The target is GACE_0115, a UPF0248 protein from Geoglobus acetivorans, and the binder is a nanobody. The site lies across the target's β-strands and extends to a helix and nearby loops. Every structure and every effect on binding described here is computed, not measured.

Target sequence: MKKSEIKVILDKFRWHPEYDLRNVLIKYIDRPKGYSVISGEQIREIGHAFIYTESSTIPHHRVIEISYCGKTVWKKLINSGELADRDDGEKQA

Starting nanobody: QVQLQESGGGLVQPGGSLRLSCAASGSVFSNNVRGWYRQAPGKQREPVAISFSNGGLTYAEPVKGRFTISRDNAQNKVYLQMNSLKPEDTAVYYCWLLDVPDFTWSWGQGTQVTVSS

Modelled complex:
Amino acid sequence: MKKSEIKVILDKFRWHPEYDLRNVLIKYIDRPKGYSVISGEQIREIGHAFIYTESSTIPHHRVIEISYCGKTVWKKLINSGELADRDDGEKQA
Amino acid sequence: QVQLQESGGGLVQPGGSLRLSCAASGSVFSNNVRGWYRQAPGKQREPVAISFSNGGLTYAEPVKGRFTISRDNAQNKVYLQMNSLKPEDTAVYYCWLLDVPDFTWSWGQGTQVTVSS
């Protein structure tokens, strides 16, 4: 079975001695119109097509961005029409 | 464009308590993640606590049960209540904010916490 880019990247941060999965944040599509974030500490298992946490199952294809220590290390290419459909919330001052 | 300012650090004896505050200025999406990292000299930075926009909270294992993150969205602040402090908690503590829609990070300048006899 072909490994997804998401699995390859997250496995690196989990198992490679120079990295720490605790420093990872993952942005993903959580509902038809919204984004959510999990930390690498919340990940129980990184499957072939899903990320499993205690409370959720996240398909790899819904992952939008991955950061390590506050720096983006992977970002999905999304056409602008998909971005226009997102529920981004409201800005506050 | 979001600017963060920490306060509340200092010197405290083992077993003591401190409350860190982090004020944000500028426009912030309501969908934002707030948190704290710490870094001791010669060590990698490590996460301490995270407050997710949906109300979820995550704590690093060494601080579980001793530290509490909370936020005040009306005043655009996040706090870290640190109880039962240990010498191992000595570090510079940084607050951070992630605007989720554009995935833009903001960092504070840090506040020193020193736990020593």

Residues are numbered sequentially along each chain, not by an antibody scheme. All mutations are in the binder, and each mutant is made from and compared with the incumbent, the best design so far.

Say we engineer Gly26→Tyr, Phe29→Leu and Pro101→Met into the binder. In CDR1, Gly26 grazes target Gln92 and Ala93, and Phe29 rests on target Lys91. In CDR3, Pro101 meets target Asp88, and its backbone hydrogen-bonds to target Lys27. Gain, loss, or no real change in binding?

Prediction: A large loss. No reliable binding pose emerges, and the blame cannot be divided among the three mutations.

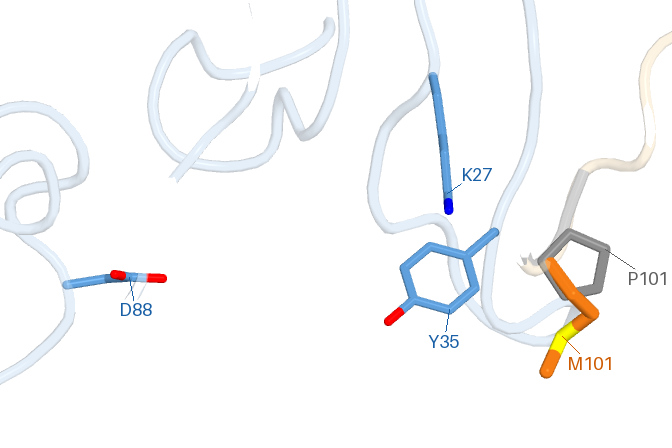
Pro101→Met near target Lys27, Tyr35 and Asp88, with the old side chain gray, the new one orange and target residues blue. Only one of the repeated predictions is pictured each time, with dashes for its possible hydrogen bonds; only those that persist from model to model count as bonds in the text.

In CDR1, Ser30 pairs backbone to backbone with target Glu90, and Val33 sits against target Val37. Leu98 in CDR3 brushes target Leu25 and Val37. Should the combination of Ser30→Asp, Val33→Ile and Leu98→Asp be avoided?

Prediction: Yes, binding drops sharply. The mutant has no dependable placement. A charge beside hydrophobic target residues may be costly, though this mutant alone cannot show that.

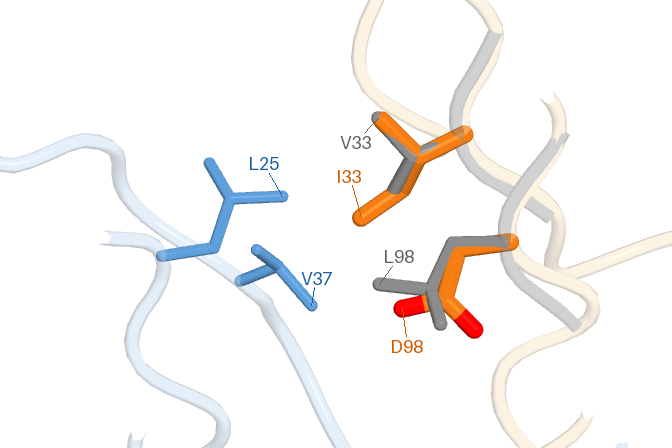
Leu98→Asp and Val33→Ile, laid onto the incumbent's pose beside target Leu25 and Val37.

Tyr59 in CDR2 just reaches target Glu41. Val100 in CDR3 lies against target Lys27, Tyr35 and Val37, with a backbone hydrogen bond to that lysine. Before Tyr59→Phe and Val100→Ile go on the order sheet, do they hurt binding?

Prediction: Yes, binding suffers. Phe59 keeps its faint contact, while Ile100 keeps the hydrogen bond but loses its packing against target Lys27. The larger side chain may fit less well, although neither mutation is tested alone.

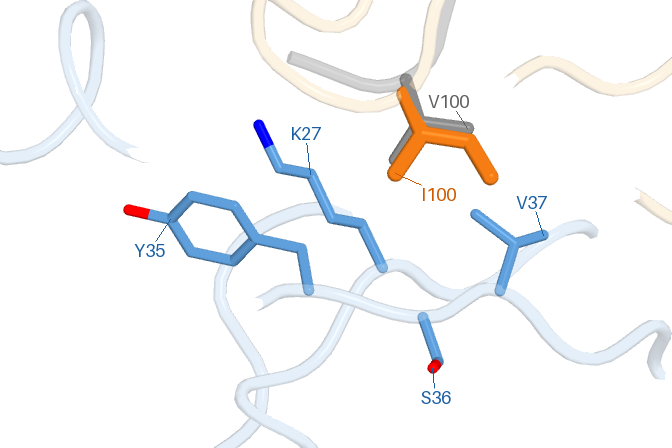
Val100→Ile with target Lys27, Tyr35 and Val37.

Suppose we make only Gly26→Ser, where the CDR1 glycine skims target Gln92 and Ala93. Gain, loss, or no real change?

Prediction: No real change, and the incumbent stays. Ser26 has no lasting target contact, while binder Trp105 picks up one with target Ser67. This position seems to contribute little.

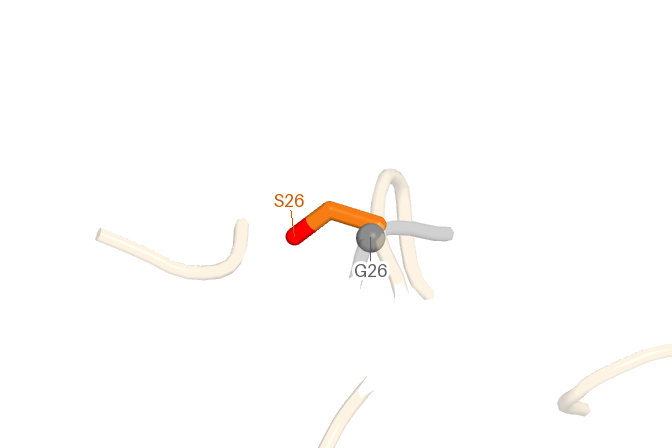
Gly26→Ser, with no target residue close enough to be drawn.

Both Val33 and the CDR2 residue Phe52 press on target Val37, and Phe52 also covers target Ile38 and Gln42. Should we avoid Val33→Asn with Phe52→Met?

Prediction: Yes, binding falls steeply. No convincing complex forms. Making one side chain polar and taking the ring from the other plausibly spoils the hydrophobic cover over target Val37.

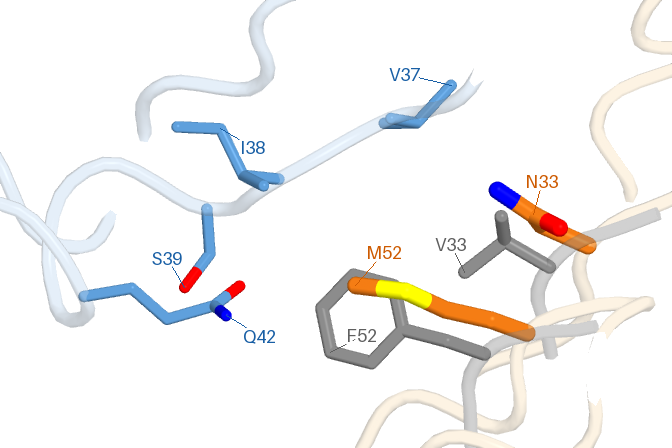
Phe52→Met and Val33→Asn with target Val37, Ile38, Ser39 and Gln42.

Ser30 bonds to the backbone of target Glu90, and its neighbour Asn31 to that of target Tyr35. Phe103 in CDR3 lies across target Lys27, Glu65 and Ser67. Before we order Ser30→Asp, Asn31→Val and Phe103→Asn, do they hurt binding?

Prediction: Yes, badly. The pose is uncertain. Valine has no side-chain hydrogen bond to offer, and asparagine lacks a ring's broad surface, so either could contribute.

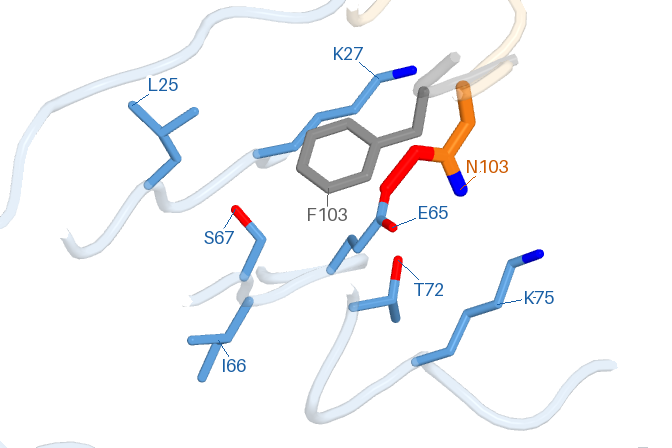
Phe103→Asn among target Leu25, Lys27, Glu65 and Ser67.

Say we introduce Phe29→Pro, Thr58→Leu and Phe103→Pro. Phe29 leans on target Lys91, Phe103 on target Lys27, Glu65 and Ser67, and Thr58 in CDR2 lightly touches target Ser39, Glu41 and Gln42. Does binding rise, fall or hold?

Prediction: It falls a long way. There is no trustworthy pose to inspect. The prolines remove aromatic rings and may distort their loops, leaving the effect of Leu58 unknown.

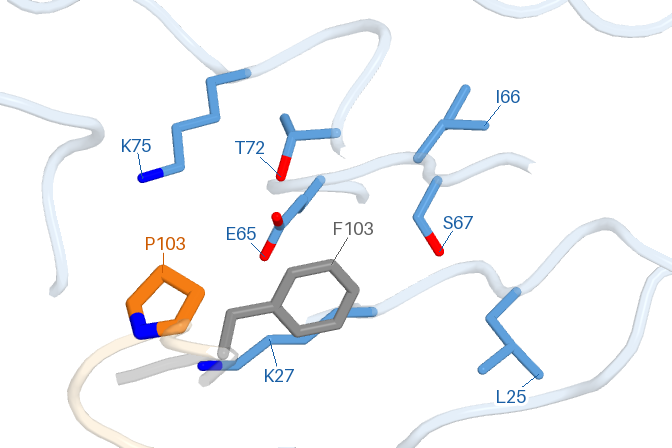
Phe103→Pro among target Leu25, Lys27, Glu65 and Ser67.

Leu98 makes only glancing contact with target Leu25 and Val37. Should Leu98→Asp be avoided on its own?

Prediction: Yes, binding drops sharply. This mutation alone leaves no reliable pose, so it could account for the earlier loss alongside Ser30→Asp and Val33→Ile. Aspartate probably pays to shed water in hydrophobic surroundings, or unsettles CDR3. A light contact does not make a position free to change.

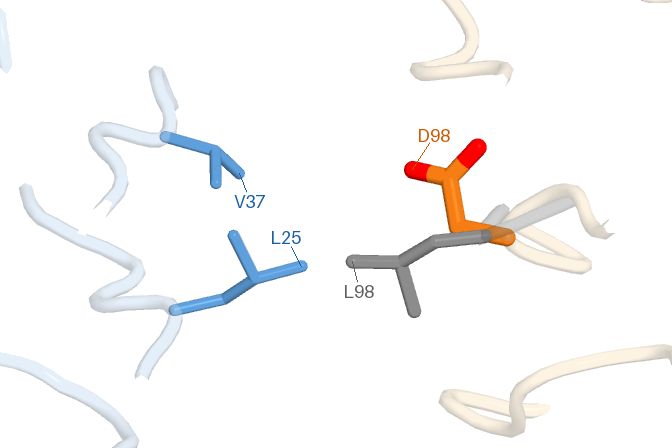
Leu98→Asp, laid onto the incumbent's pose beside target Leu25 and Val37.

Consider Phe29→Ser, Ser30→Arg and Phe103→His. The first two positions contact target Lys91 and Glu90, and the third target Lys27, Glu65 and Ser67. Would ordering this mutant cost us binding?

Prediction: Yes, a great deal. The binder finds no clear placement. Histidine keeps a ring at 103 but is smaller and more polar, which may matter, as may the CDR1 mutations.

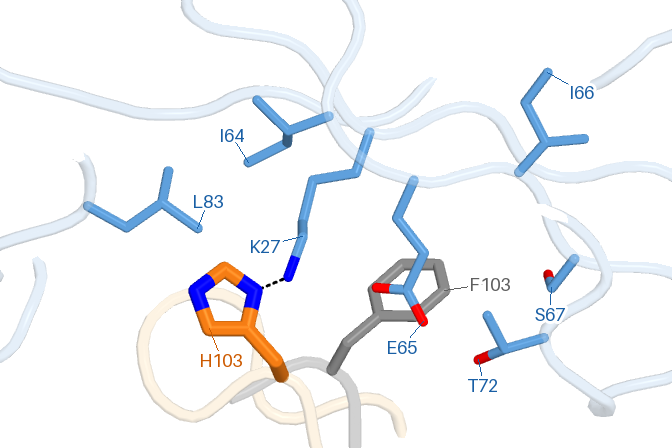
Phe103→His near target Lys27, Glu65, Ser67 and Thr72.

Starting from those same contacts, say we choose Phe29→Tyr, Ser30→Arg and Phe103→Ile. Gain, loss, or no real change?

Prediction: A large loss, again without a credible pose. Hydrophobicity alone may not suffice at 103, but this mutant shares Arg30 with the previous one, so the cause stays open.

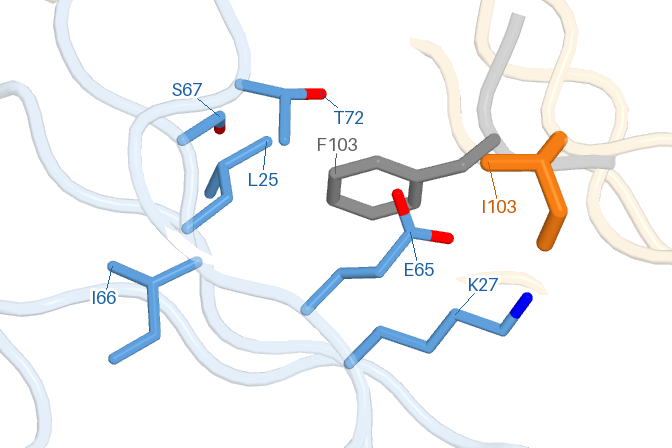
Phe103→Ile, laid onto the incumbent's pose near target Leu25, Lys27, Glu65 and Ser67.

Asn31 hydrogen-bonds to the backbone of target Tyr35. Should we steer clear of Asn31→Asp?

Prediction: Yes, binding drops. Asp31 loses the bond and only brushes that tyrosine. Asparagine's amide can donate a hydrogen bond and the similarly shaped carboxylate cannot, which is the likely explanation.

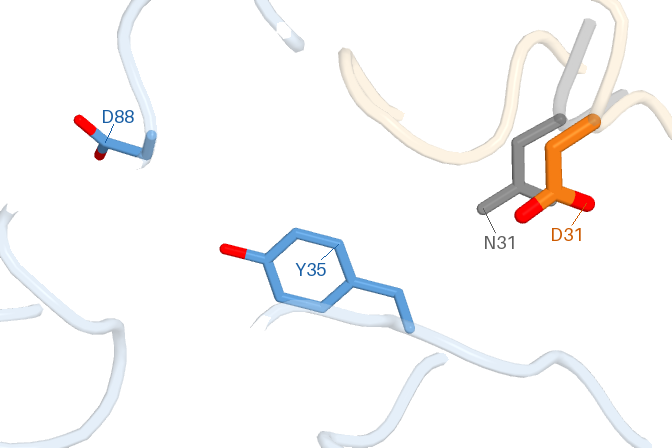
Asn31→Asp with target Tyr35 and Asp88.

Ile50 in CDR2 skims target Leu25 and Ser39, while Pro101 bonds to target Lys27 and rests on target Asp88. Before Ile50→Leu and Pro101→Asp go on the order sheet, do they hurt binding?

Prediction: Yes, severely. No pose can be trusted. Repulsion between Asp101 and target Asp88 is plausible, though Leu50 cannot be cleared.

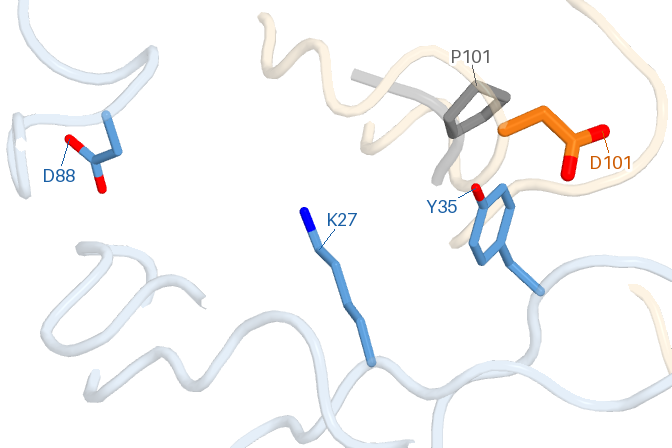
Pro101→Asp with target Lys27, Tyr35 and Asp88.

Say we engineer in Thr58→Val, where threonine scarcely reaches target Ser39, Glu41 and Gln42. Gain, loss, or no real change?

Prediction: A gain, and this mutant becomes the incumbent. Val58 settles against Glu41 and Gln42 in the target's helix, and binder Asn31 adds a backbone-to-backbone hydrogen bond with target Asp88. Replacing a hydroxyl with a methyl probably suits the carbon stems of those polar helix residues.

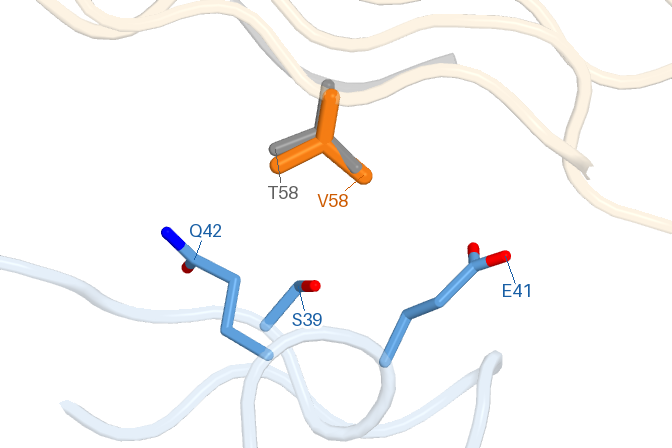
Thr58→Val with target Ser39, Glu41 and Gln42.

With Val58 in place, Ser27 in CDR1 leans on target Lys91, and Pro101 still engages target Lys27 and Asp88. Should Ser27→Pro with Pro101→Phe be avoided?

Prediction: No, the pair boosts binding, and both are carried forward. Phe101 keeps the backbone bond to target Lys27 and spreads over target Tyr35, Asp85 and Arg86. Pro27 has no persistent contact, binder Ser30 loses its bond to target Glu90, and binder Asn31 loses its bond and packing with target Asp88. The new ring may outweigh those losses, although Pro27 could also help by shaping CDR1.

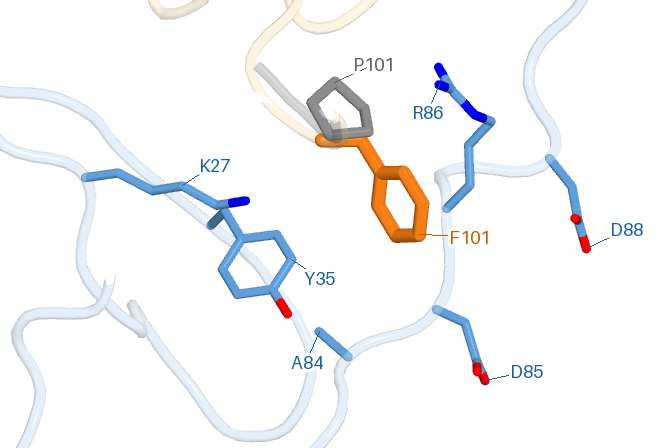
Pro101→Phe with target Lys27, Tyr35, Asp85 and Arg86.

Phe52 covers target Val37, Ile38 and Gln42, Tyr59 grazes target Glu41, and Phe103 lies on target Lys27, Glu65 and Ser67. Before we order Phe52→Tyr, Tyr59→Phe and Phe103→Trp, do they hurt binding?

Prediction: No, they help, and all three join the incumbent. Tyr52 gives up target Ile38 but keeps the other packing and hydrogen-bonds to target Gln42 and the backbone of target Ser39. Trp103 retains the old contacts, extends to target Leu25, Ile26 and Val37, and hydrogen-bonds to target Ser67. Phe59 remains marginal. Rings bearing a polar group seem to suit this mixed surface, though no single mutation can take the credit.

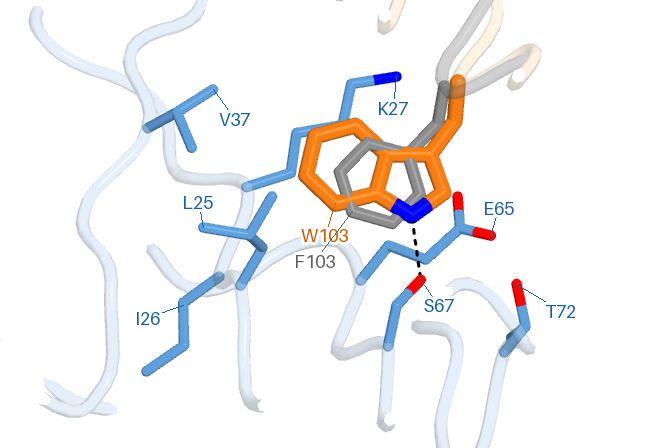
Phe103→Trp with target Leu25, Ile26, Lys27, Val37, Glu65 and Ser67.

Say we now make Asn31→Asp, Tyr52→Phe and Val58→Ser. Asn31 bonds to target Tyr35, Tyr52 engages target Val37, Ser39 and Gln42, and Val58 rests on target Glu41 and Gln42. Does binding rise, fall or hold?

Prediction: It falls steeply, and the incumbent stays. Asp31 loses its hydrogen bond, Phe52 regains target Ile38 but forfeits tyrosine's bonds, and Ser58 only skims target Ser39 and Glu41. Elsewhere, binder Glu46 loses a salt bridge to target Arg22, and binder Val100 its packing with target Tyr35. These losses probably add up.

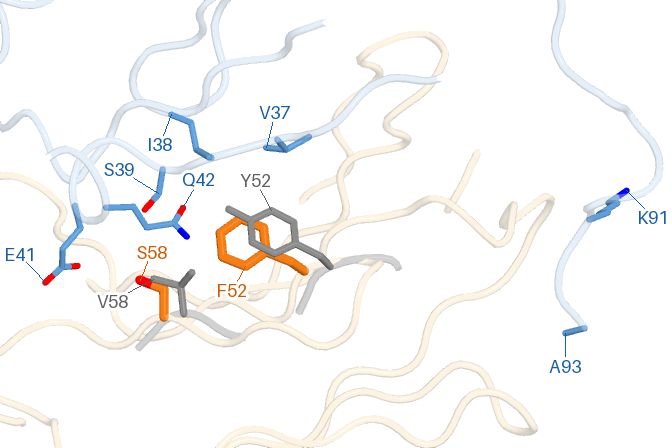
Tyr52→Phe and Val58→Ser with target Val37, Ile38, Ser39, Glu41 and Gln42.

The best design overall therefore carries Ser27→Pro, Phe52→Tyr, Thr58→Val, Tyr59→Phe, Pro101→Phe and Phe103→Trp. It is predicted to bind far better than the starting nanobody, with a confidently modelled interface.

Final nanobody: QVQLQESGGGLVQPGGSLRLSCAASGPVFSNNVRGWYRQAPGKQREPVAISYSNGGLVFAEPVKGRFTISRDNAQNKVYLQMNSLKPEDTAVYYCWLLDVFDWTWSWGQGTQVTVSS

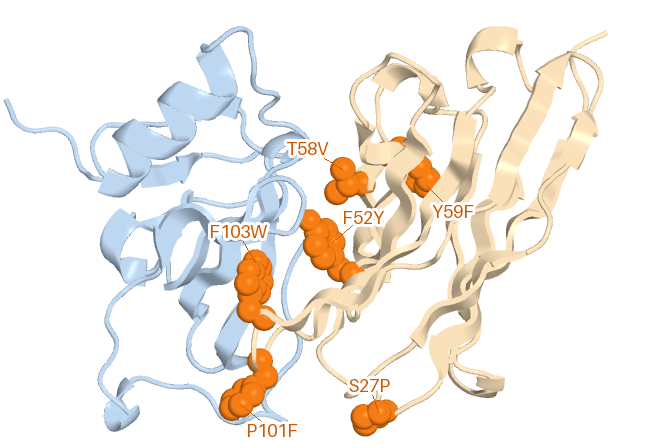
The whole final complex, with the target pale blue, the binder pale orange and side chains that differ from the start as orange spheres.

So what does this target want from a binder? The predictions favor hydrophobic cover over target Leu25, Tyr35 and Val37, supplied by binder Val33, Trp96, Val100 and Trp105 together with large rings at 52, 101 and 103. Tyr52 and Trp103 combine that packing with hydrogen bonds, though each of the three new rings arrives alongside other mutations. Single mutations give the clearest evidence, favoring small, nonpolar valine over threonine at 58, a hydrogen-bond donor at 31, and leucine over aspartate at 98. Around this core, binder Glu46 forms a modelled salt bridge with target Arg22, as binder Asp99 and Asp102 do with target Arg86.

The predictions argue against aspartate at binder positions 31 and 98. With less certainty, because the evidence comes from combined mutations, they also disfavor aspartate at 101, a polar residue at 33, extra bulk at 100, and shrinking or removing the rings at 52 and 103.